Target, 8-oxo-dGTP diphosphatase: MKYSEELKDRVIRHLAQFSRLEDSAEDLKRAAVAIVIAPDNHSASFLLTRRASKLNSHAGQWALPGGRLDTGETVEEAALRELHEEVGLPEQDITLLGRLDDYATRSGYLISPVVMWASPDIRPVLNPDEVASLHYIPLSELQEQDAAEFITIPESDRPVIRLRFQNSQVHAPTAAVIHQFNEVAIHGRPTRVAHLEQPVFAWK

Starting design, a 69-residue minibinder: MRKITFEELLEVFEEAFGKASEEDRKLLKRVHEMLVEEGASLEEVRDFLFDGFKFDAADVLFTYILENQ

Co-folded model of the target and the binder:
Amino acid sequence: MKYSEELKDRVIRHLAQFSRLEDSAEDLKRAAVAIVIAPDNHSASFLLTRRASKLNSHAGQWALPGGRLDTGETVEEAALRELHEEVGLPEQDITLLGRLDDYATRSGYLISPVVMWASPDIRPVLNPDEVASLHYIPLSELQEQDAAEFITIPESDRPVIRLRFQNSQVHAPTAAVIHQFNEVAIHGRPTRVAHLEQPVFAWK
Amino acid sequence: MRKITFEELLEVFEEAFGKASEEDRKLLKRVHEMLVEEGASLEEVRDFLFDGFKFDAADVLFTYILENQ
């Protein structure tokens, strides 16, 4: 899938047509995440980070750029601020394309994803206190037949999602958010993800 | 109410995310101390987890704590 104005316009159209679900639950803490479409050798990719570890730069968790909202911040403002703080991408290099569904976690966070388009001449500068590495994940990897796995577990009526890319995997919430990004923003499908569950072994 | 062990927290983390780094182990030991030795509130533990881990790991660990106390 090429990084192009045609792709950008398609994502804009798909997000404009999507009737996203907003959650206003007052007892949930608010967080925003950025799904940033960026080029890697003319291929369209999205940005993922790995959490900083002073002792092992390859140990840690995959994450979208993001964090908690500050008082009075909009979702978009928080996503842009966190993107800048973590990977050094200023707002001037970013076009906001739209939002996906809010995702409520069992731990009491409401995560609001913002889809973004990065300029082709971005020059990321990582914050070593937060991010060990920045990764460009080709959108083509999300199209692989076995990229998304849905597992039925006896502990829940809700399927568990797992995303696989490169030699790694992620679970909900991140997997659910990326799955909806691919389904809605890239393909224009009205797919929901609020019902998707986190790893089952956490409850045994 | 049973007490969650450090080994339980480590096992939950490693099944979801692979082998814990030394820094991850230190954070998990600190969470265990907060829960078992200091009687920290669940809100304090949640905030510590989210400050120390990214959303996926913090969510898994805190959900386990909620369901197993």

The site combined a nonpolar patch on the target's strands (Ala31, Val33, Tyr109, Ile111), charged side chains (Lys29, Arg51, Arg68, Glu86), and segments around Ser107, Thr174 and the C-terminus. Binder helix 3 faced the basic residues, helix 4 covered the nonpolar patch, and helix 1 reached target Gln61 and Phe201. All structures and effects described here were computed, not measured. Each variant was compared with the baseline, the best design up to that point.

R46Q replaced binder Arg46 in helix 3, which lay against target Tyr109 and the like-charged Lys29 and hydrogen-bonded to the Ser107 backbone. Predicted recognition of the target was intact, and the baseline was unchanged. Gln46 kept only the backbone bond, so relief of charge repulsion may have offset the lost packing.

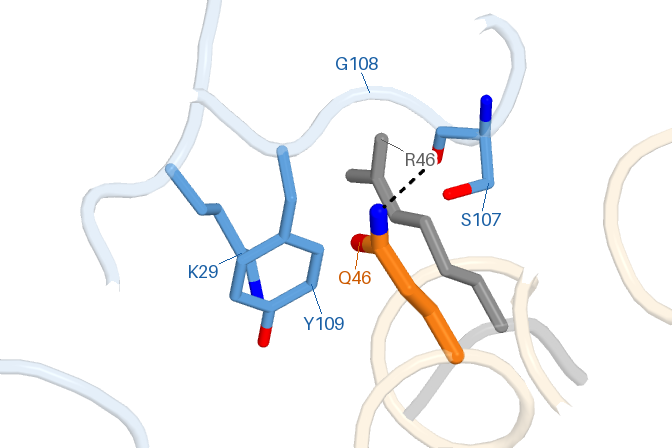
R46Q beside target Lys29, Ser107 and Tyr109, with the old side chain gray, the new one orange and target residues blue. Each close-up shows one of several predicted models, with close polar atoms joined by dashes; the discussion ignores those that don't recur across predictions.

D24E lengthened binder Asp24 in helix 2, which formed a salt bridge with target Arg51. The modelled hold on the target was neither firmer nor looser, and the mutation was set aside. Glu24 hydrogen-bonded to target Gln61 instead, as did the backbone of binder Lys54, apparently an even exchange of polar contacts.

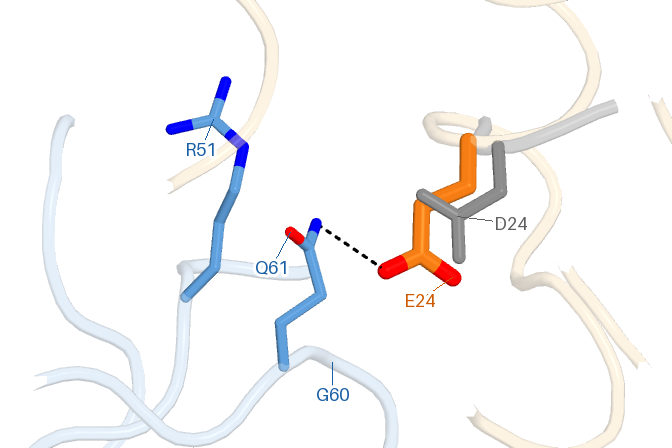
D24E with target Arg51 and Gln61.

E15K reversed the charge of binder Glu15, a helix 1 residue resting on target Phe201. The variant was predicted to be a better binder and became the baseline. Lys15 lay against target Ala202 and hydrogen-bonded to the Lys204 backbone, while binder Glu43 and Asp47 gained packing against target Lys29 and Arg68, respectively. An amine can donate a hydrogen bond where a carboxylate cannot, which plausibly suited the end of the target chain.

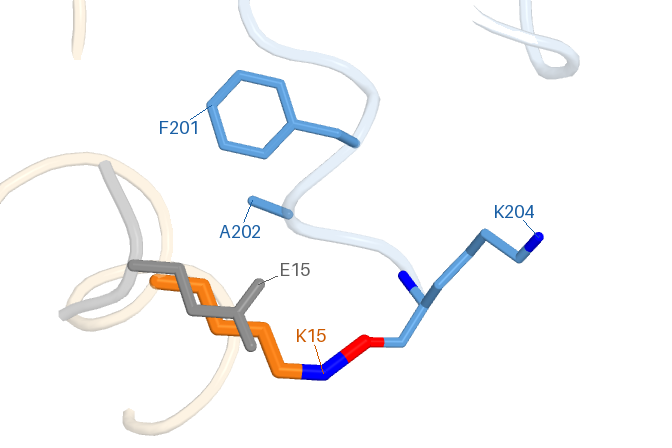
E15K with target Phe201, Ala202 and Lys204.

E43Q neutralized binder Glu43 in helix 3, which packed against target Lys29 and formed a salt bridge with it. Built from the new baseline, this variant was a much weaker binder in the prediction and was discarded. Gln43 only grazed Lys29, and helix 1 lost contacts with target Pro199, Ala202 and Trp203. Because glutamine nearly matches glutamate in size, the missing charge was the likely cause.

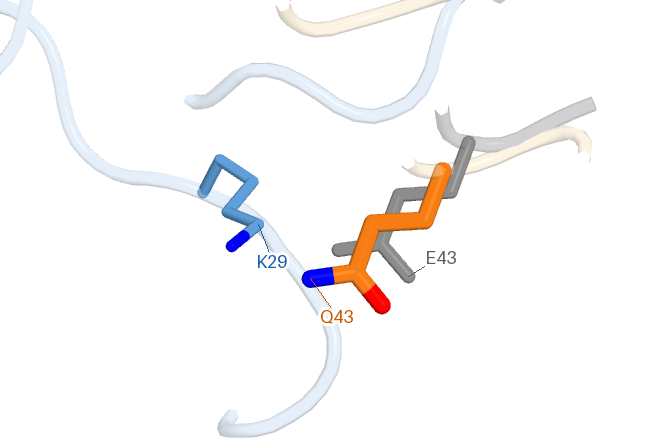
E43Q with target Lys29.

E22M+D59Y changed binder Glu22 in helix 2, which scarcely reached target Leu55, and binder Asp59 in helix 4, which sat against target Thr105 and hydrogen-bonded to Ser107 and the Arg106 and Ser107 backbones. The pair was predicted to underperform the baseline by a wide margin and was dropped. No reliable arrangement of the complex emerged. A bulky ring could have disrupted the close polar fit of Asp59, although neither mutation was tested alone.

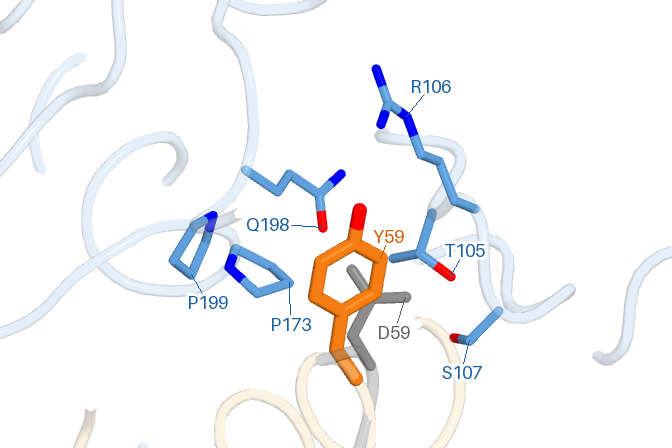
D59Y with target Thr105, Arg106, Ser107 and Gln198.

D24E+R46N altered binder Asp24, by then only marginally in contact with target Gln61, and binder Arg46, still against target Lys29, Ser107 and Tyr109. Predicted recognition was better, and both mutations were carried forward. Glu24 hydrogen-bonded to Gln61, and Asn46 kept the Ser107 backbone bond without placing a positive charge near Lys29. Either could have helped, but neither could be credited alone: D24E and the charge-removing R46Q had each been neutral in the starting design.

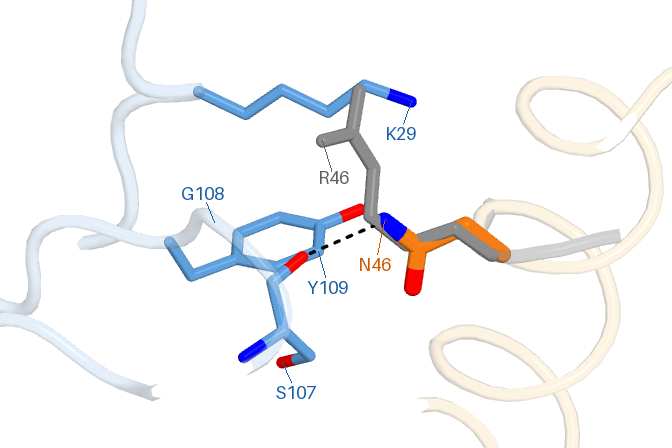
R46N with target Lys29, Ser107 and Tyr109.

V12A shortened binder Val12 in helix 1, which touched target Ala202 and Trp203. Judged against the baseline, the computed hold was about the same, and valine was retained. Ala12 still reached Trp203, suggesting that the Ala202 contact contributed little.

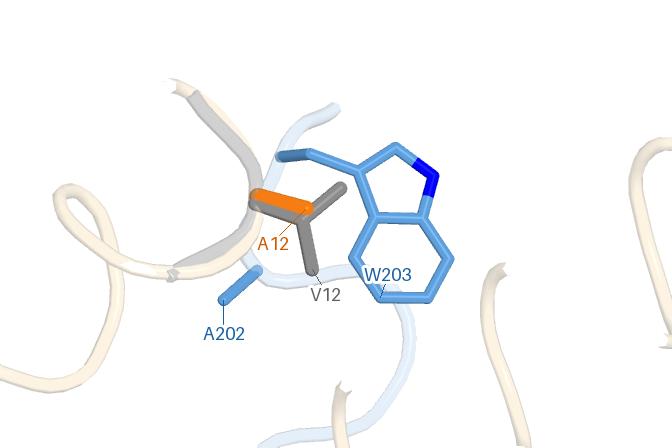
V12A with target Ala202 and Trp203.

F55Y added a hydroxyl to binder Phe55 in helix 4, whose ring lay against target Val33, Gly66 and Ile111. The prediction indicated a better binder, which became the baseline. Tyr55 preserved those contacts, added target Ala63 and Pro173, and hydrogen-bonded to the backbones of Leu64 and Gly66. The hydroxyl probably satisfied polar backbone groups bordering the nonpolar patch while the ring continued to fill it.

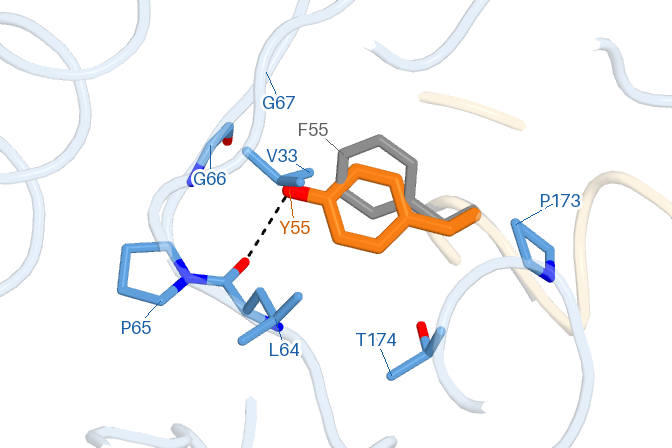
F55Y with target Val33, Leu64, Gly66 and Pro173.

V12I enlarged binder Val12, which in this baseline contacted target Ala202. The resulting binder was predicted to be neither stronger nor weaker and was not adopted. Ile12 reached target Trp203 as well as Ala202. Together with V12A, this suggested that the position was insensitive to modest changes in nonpolar bulk.

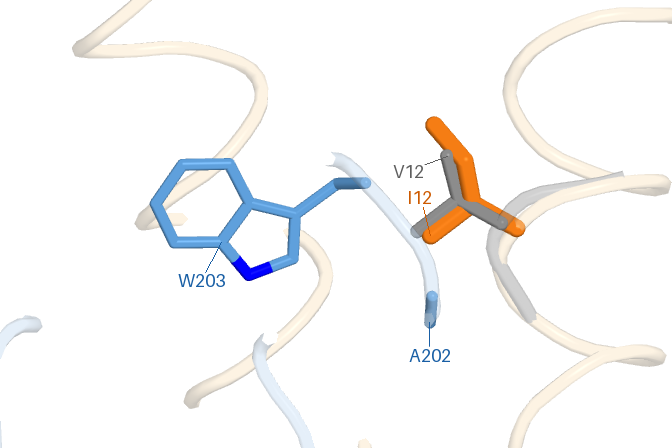
V12I with target Ala202 and Trp203.

E67D shortened binder Glu67, which rested on target Trp203 near the end of helix 4. The variant matched the baseline in predicted binding, and glutamate stayed. Asp67 hardly reached the indole ring, so that contact appeared dispensable.

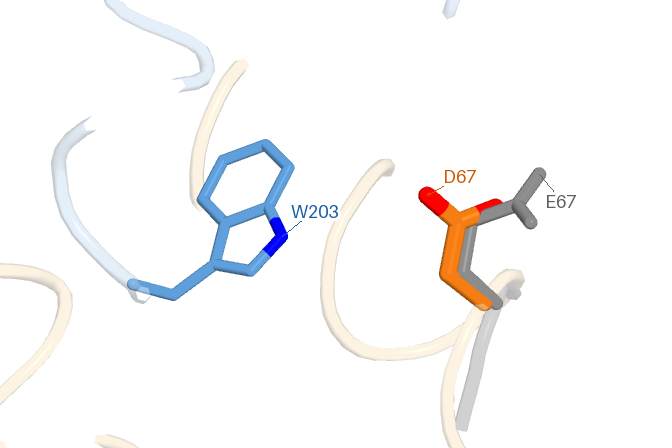
E67D with target Trp203.

D56R reversed the charge of binder Asp56 in helix 4, which fitted against target Ala172, Pro173 and Thr174 and hydrogen-bonded to the Thr174 backbone and side chain. Predicted recognition was far poorer, and the variant was rejected. The binder could not be placed on the target with confidence. A short carboxylate is well suited to accept hydrogen bonds at the start of a target helix, a role that the long, positive arginine probably could not fill.

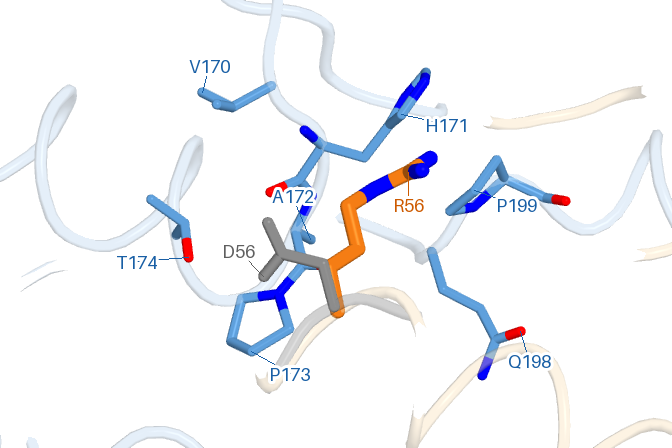
D56R laid onto the earlier design's pose, with target Ala172, Pro173 and Thr174.

F17I replaced binder Phe17, a helix 1 ring touching target Gln61 and His171. The modelled hold was no firmer or looser than that of the baseline, which stood. Ile17 kept only the Gln61 contact. Binder Phe13 and Glu24 lost their contacts with Gln61, but the backbones of binder Phe53 and Ala57 gained hydrogen bonds to it, perhaps in compensation.

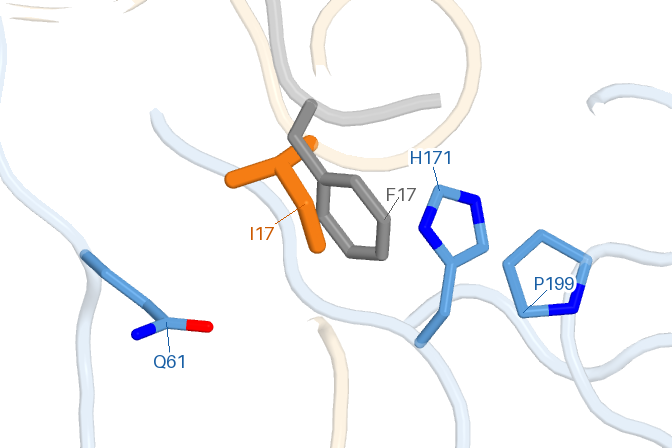
F17I with target Gln61, His171 and Pro199.

F50L removed the ring of binder Phe50 in helix 3, which lay against target Ala31, Arg68 and Tyr109. The variant was expected to be a poorer binder and was not kept. Leu50 retained Arg68 and Tyr109 but lost Ala31, and binder Tyr55 exchanged its backbone partner Leu64 for Gly67 on the target. The larger, flat ring may have both filled this surface and helped to position Tyr55.

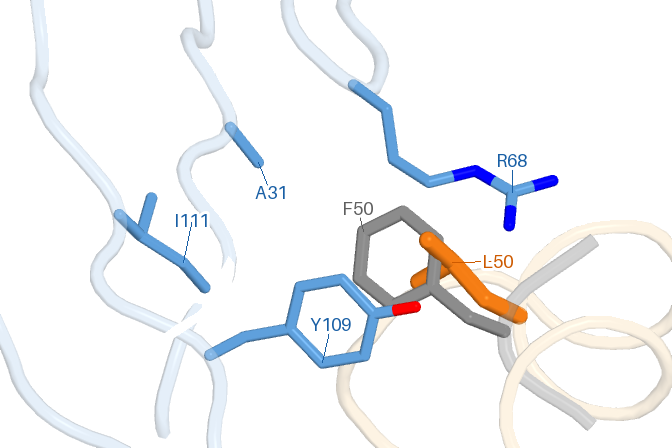
F50L with target Ala31, Arg68 and Tyr109.

Y64I replaced binder Tyr64 in helix 4, a neighbor of target Trp203. Toward the target, the variant was computed to be neither stronger nor weaker, and tyrosine remained. Ile64 also leaned on Trp203, implying that this contact did not require an aromatic ring.

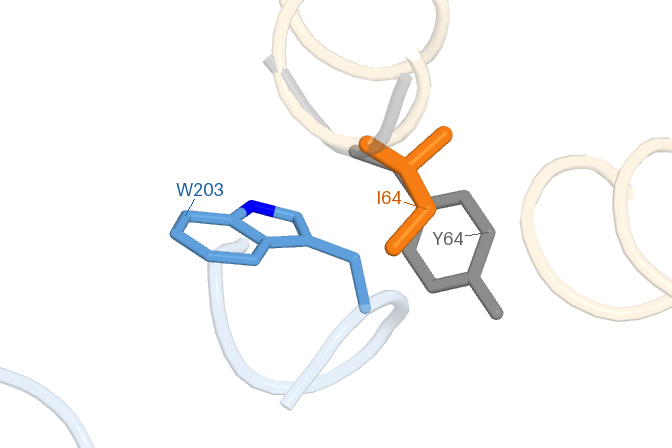
Y64I with target Trp203.

Y55H changed binder Tyr55, which spanned target Val33, Ala63, Gly66, Ile111 and Pro173 and bonded to the Leu64 and Gly66 backbones. In the prediction it greatly underperformed the baseline and was discarded. His55 touched only Ile111 and made neither hydrogen bond. Its smaller, more polar ring apparently reproduced neither the packing of phenylalanine nor the reach of tyrosine.

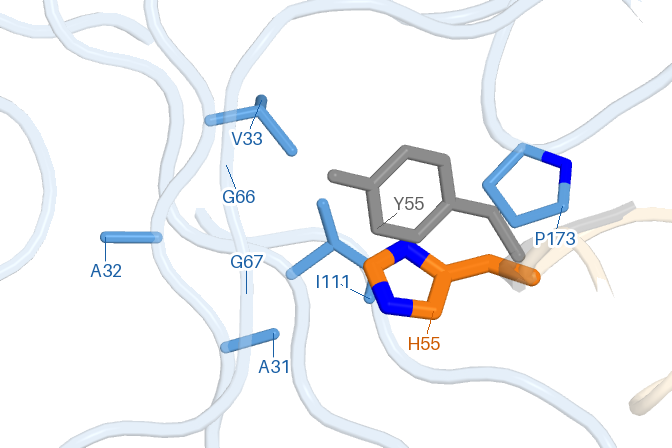
Y55H with target Val33, Gly66, Ile111 and Pro173.

K15R+K54M altered binder Lys15, in contact with target Ala202 and Lys204, and binder Lys54, in the loop before helix 4. Lys54 lay along the like-charged target Arg51, hydrogen-bonded to the Gly66 backbone and formed a salt bridge with Glu86. Predicted recognition was poorer, and both lysines were retained. Arg15 preserved the earlier contacts and added packing against Lys204, whereas Met54 kept only the Arg51 packing. The polar losses at position 54 were the likelier cause, though the mutations were not separated.

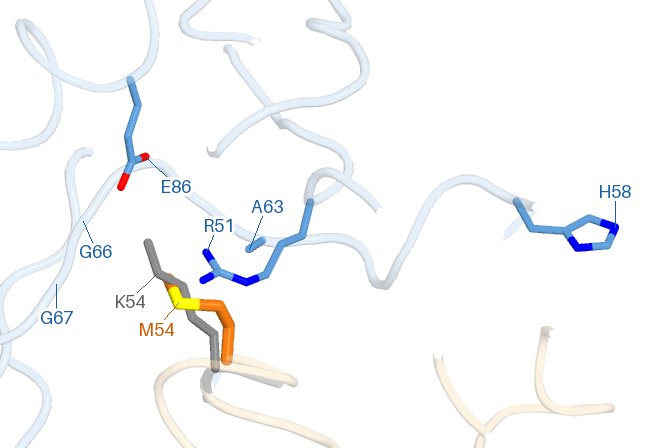
K54M with target Arg51, Gly66 and Glu86.

K54F changed binder Lys54 alone, placing a ring where it had met target Arg51, Gly66 and Glu86. The computed hold was looser, and the baseline stood. Phe54 lay against target Arg51, Ala63, Gly66 and Gly67 but formed neither the salt bridge nor the hydrogen bond. Broader packing seemed unable to replace the amine.

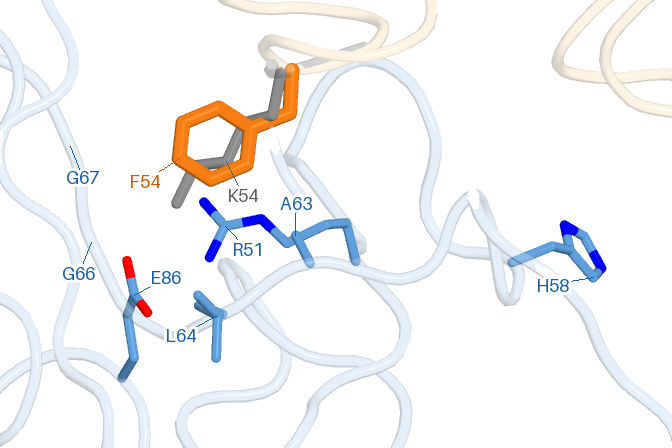
K54F with target Arg51, Ala63, Gly66, Gly67 and Glu86.

F53Y added a hydroxyl to binder Phe53 at the end of helix 3, which only brushed target Gln61. The variant was predicted to bind more poorly and was dropped. Tyr53 made equally little contact, although binder Ala16, Glu23 and Asp59 lost contacts with target Phe201, Ser53 and Gln198, respectively. The contacts at position 53 itself did not explain the result.

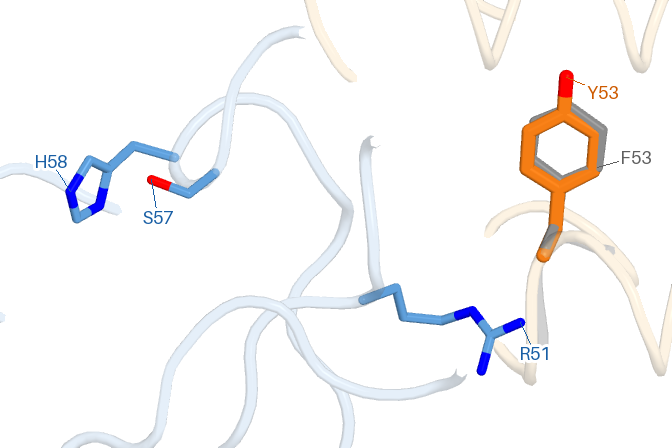
F53Y with target Arg51, Ser57 and His58.

The best design overall carried E15K+D24E+R46N+F55Y and formed a confidently modelled interface, with predicted binding far better than at the start.

Final sequence: MRKITFEELLEVFEKAFGKASEEERKLLKRVHEMLVEEGASLEEVNDFLFDGFKYDAADVLFTYILENQ

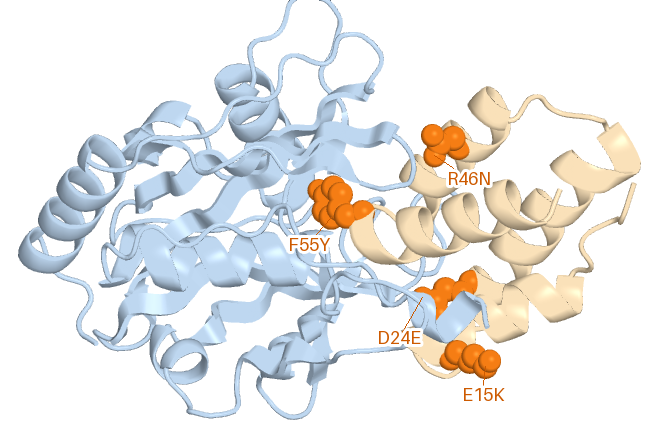
The final complex, with the target pale blue, the binder pale orange and side chains that differ from the start as orange spheres.

Taken together, the predictions favored aromatic packing on the target's strands, surrounded by closely matched polar contacts. At binder position 55 they favored tyrosine, which covered target Val33 and Ile111 while bonding to the nearby backbone, supported by phenylalanine at position 50. They also favored binder Glu43 opposite target Lys29, binder Lys54 opposite target Glu86, binder Asp56 at target Thr174 and, less certainly, binder Asp59 at the target's Ser107 loop. Binder Lys15 was preferred to glutamate near the target's C-terminus, and binder Glu24 and Asn46 were favored as a pair.

Binder positions 12, 17, 64 and 67 tolerated the mutations tried without predicted benefit. The predictions argued against neutralizing position 43, putting arginine at 56, making 54 nonpolar, using smaller side chains at 50 or 55, adding a hydroxyl at 53 and, probably, placing a bulky ring at 59.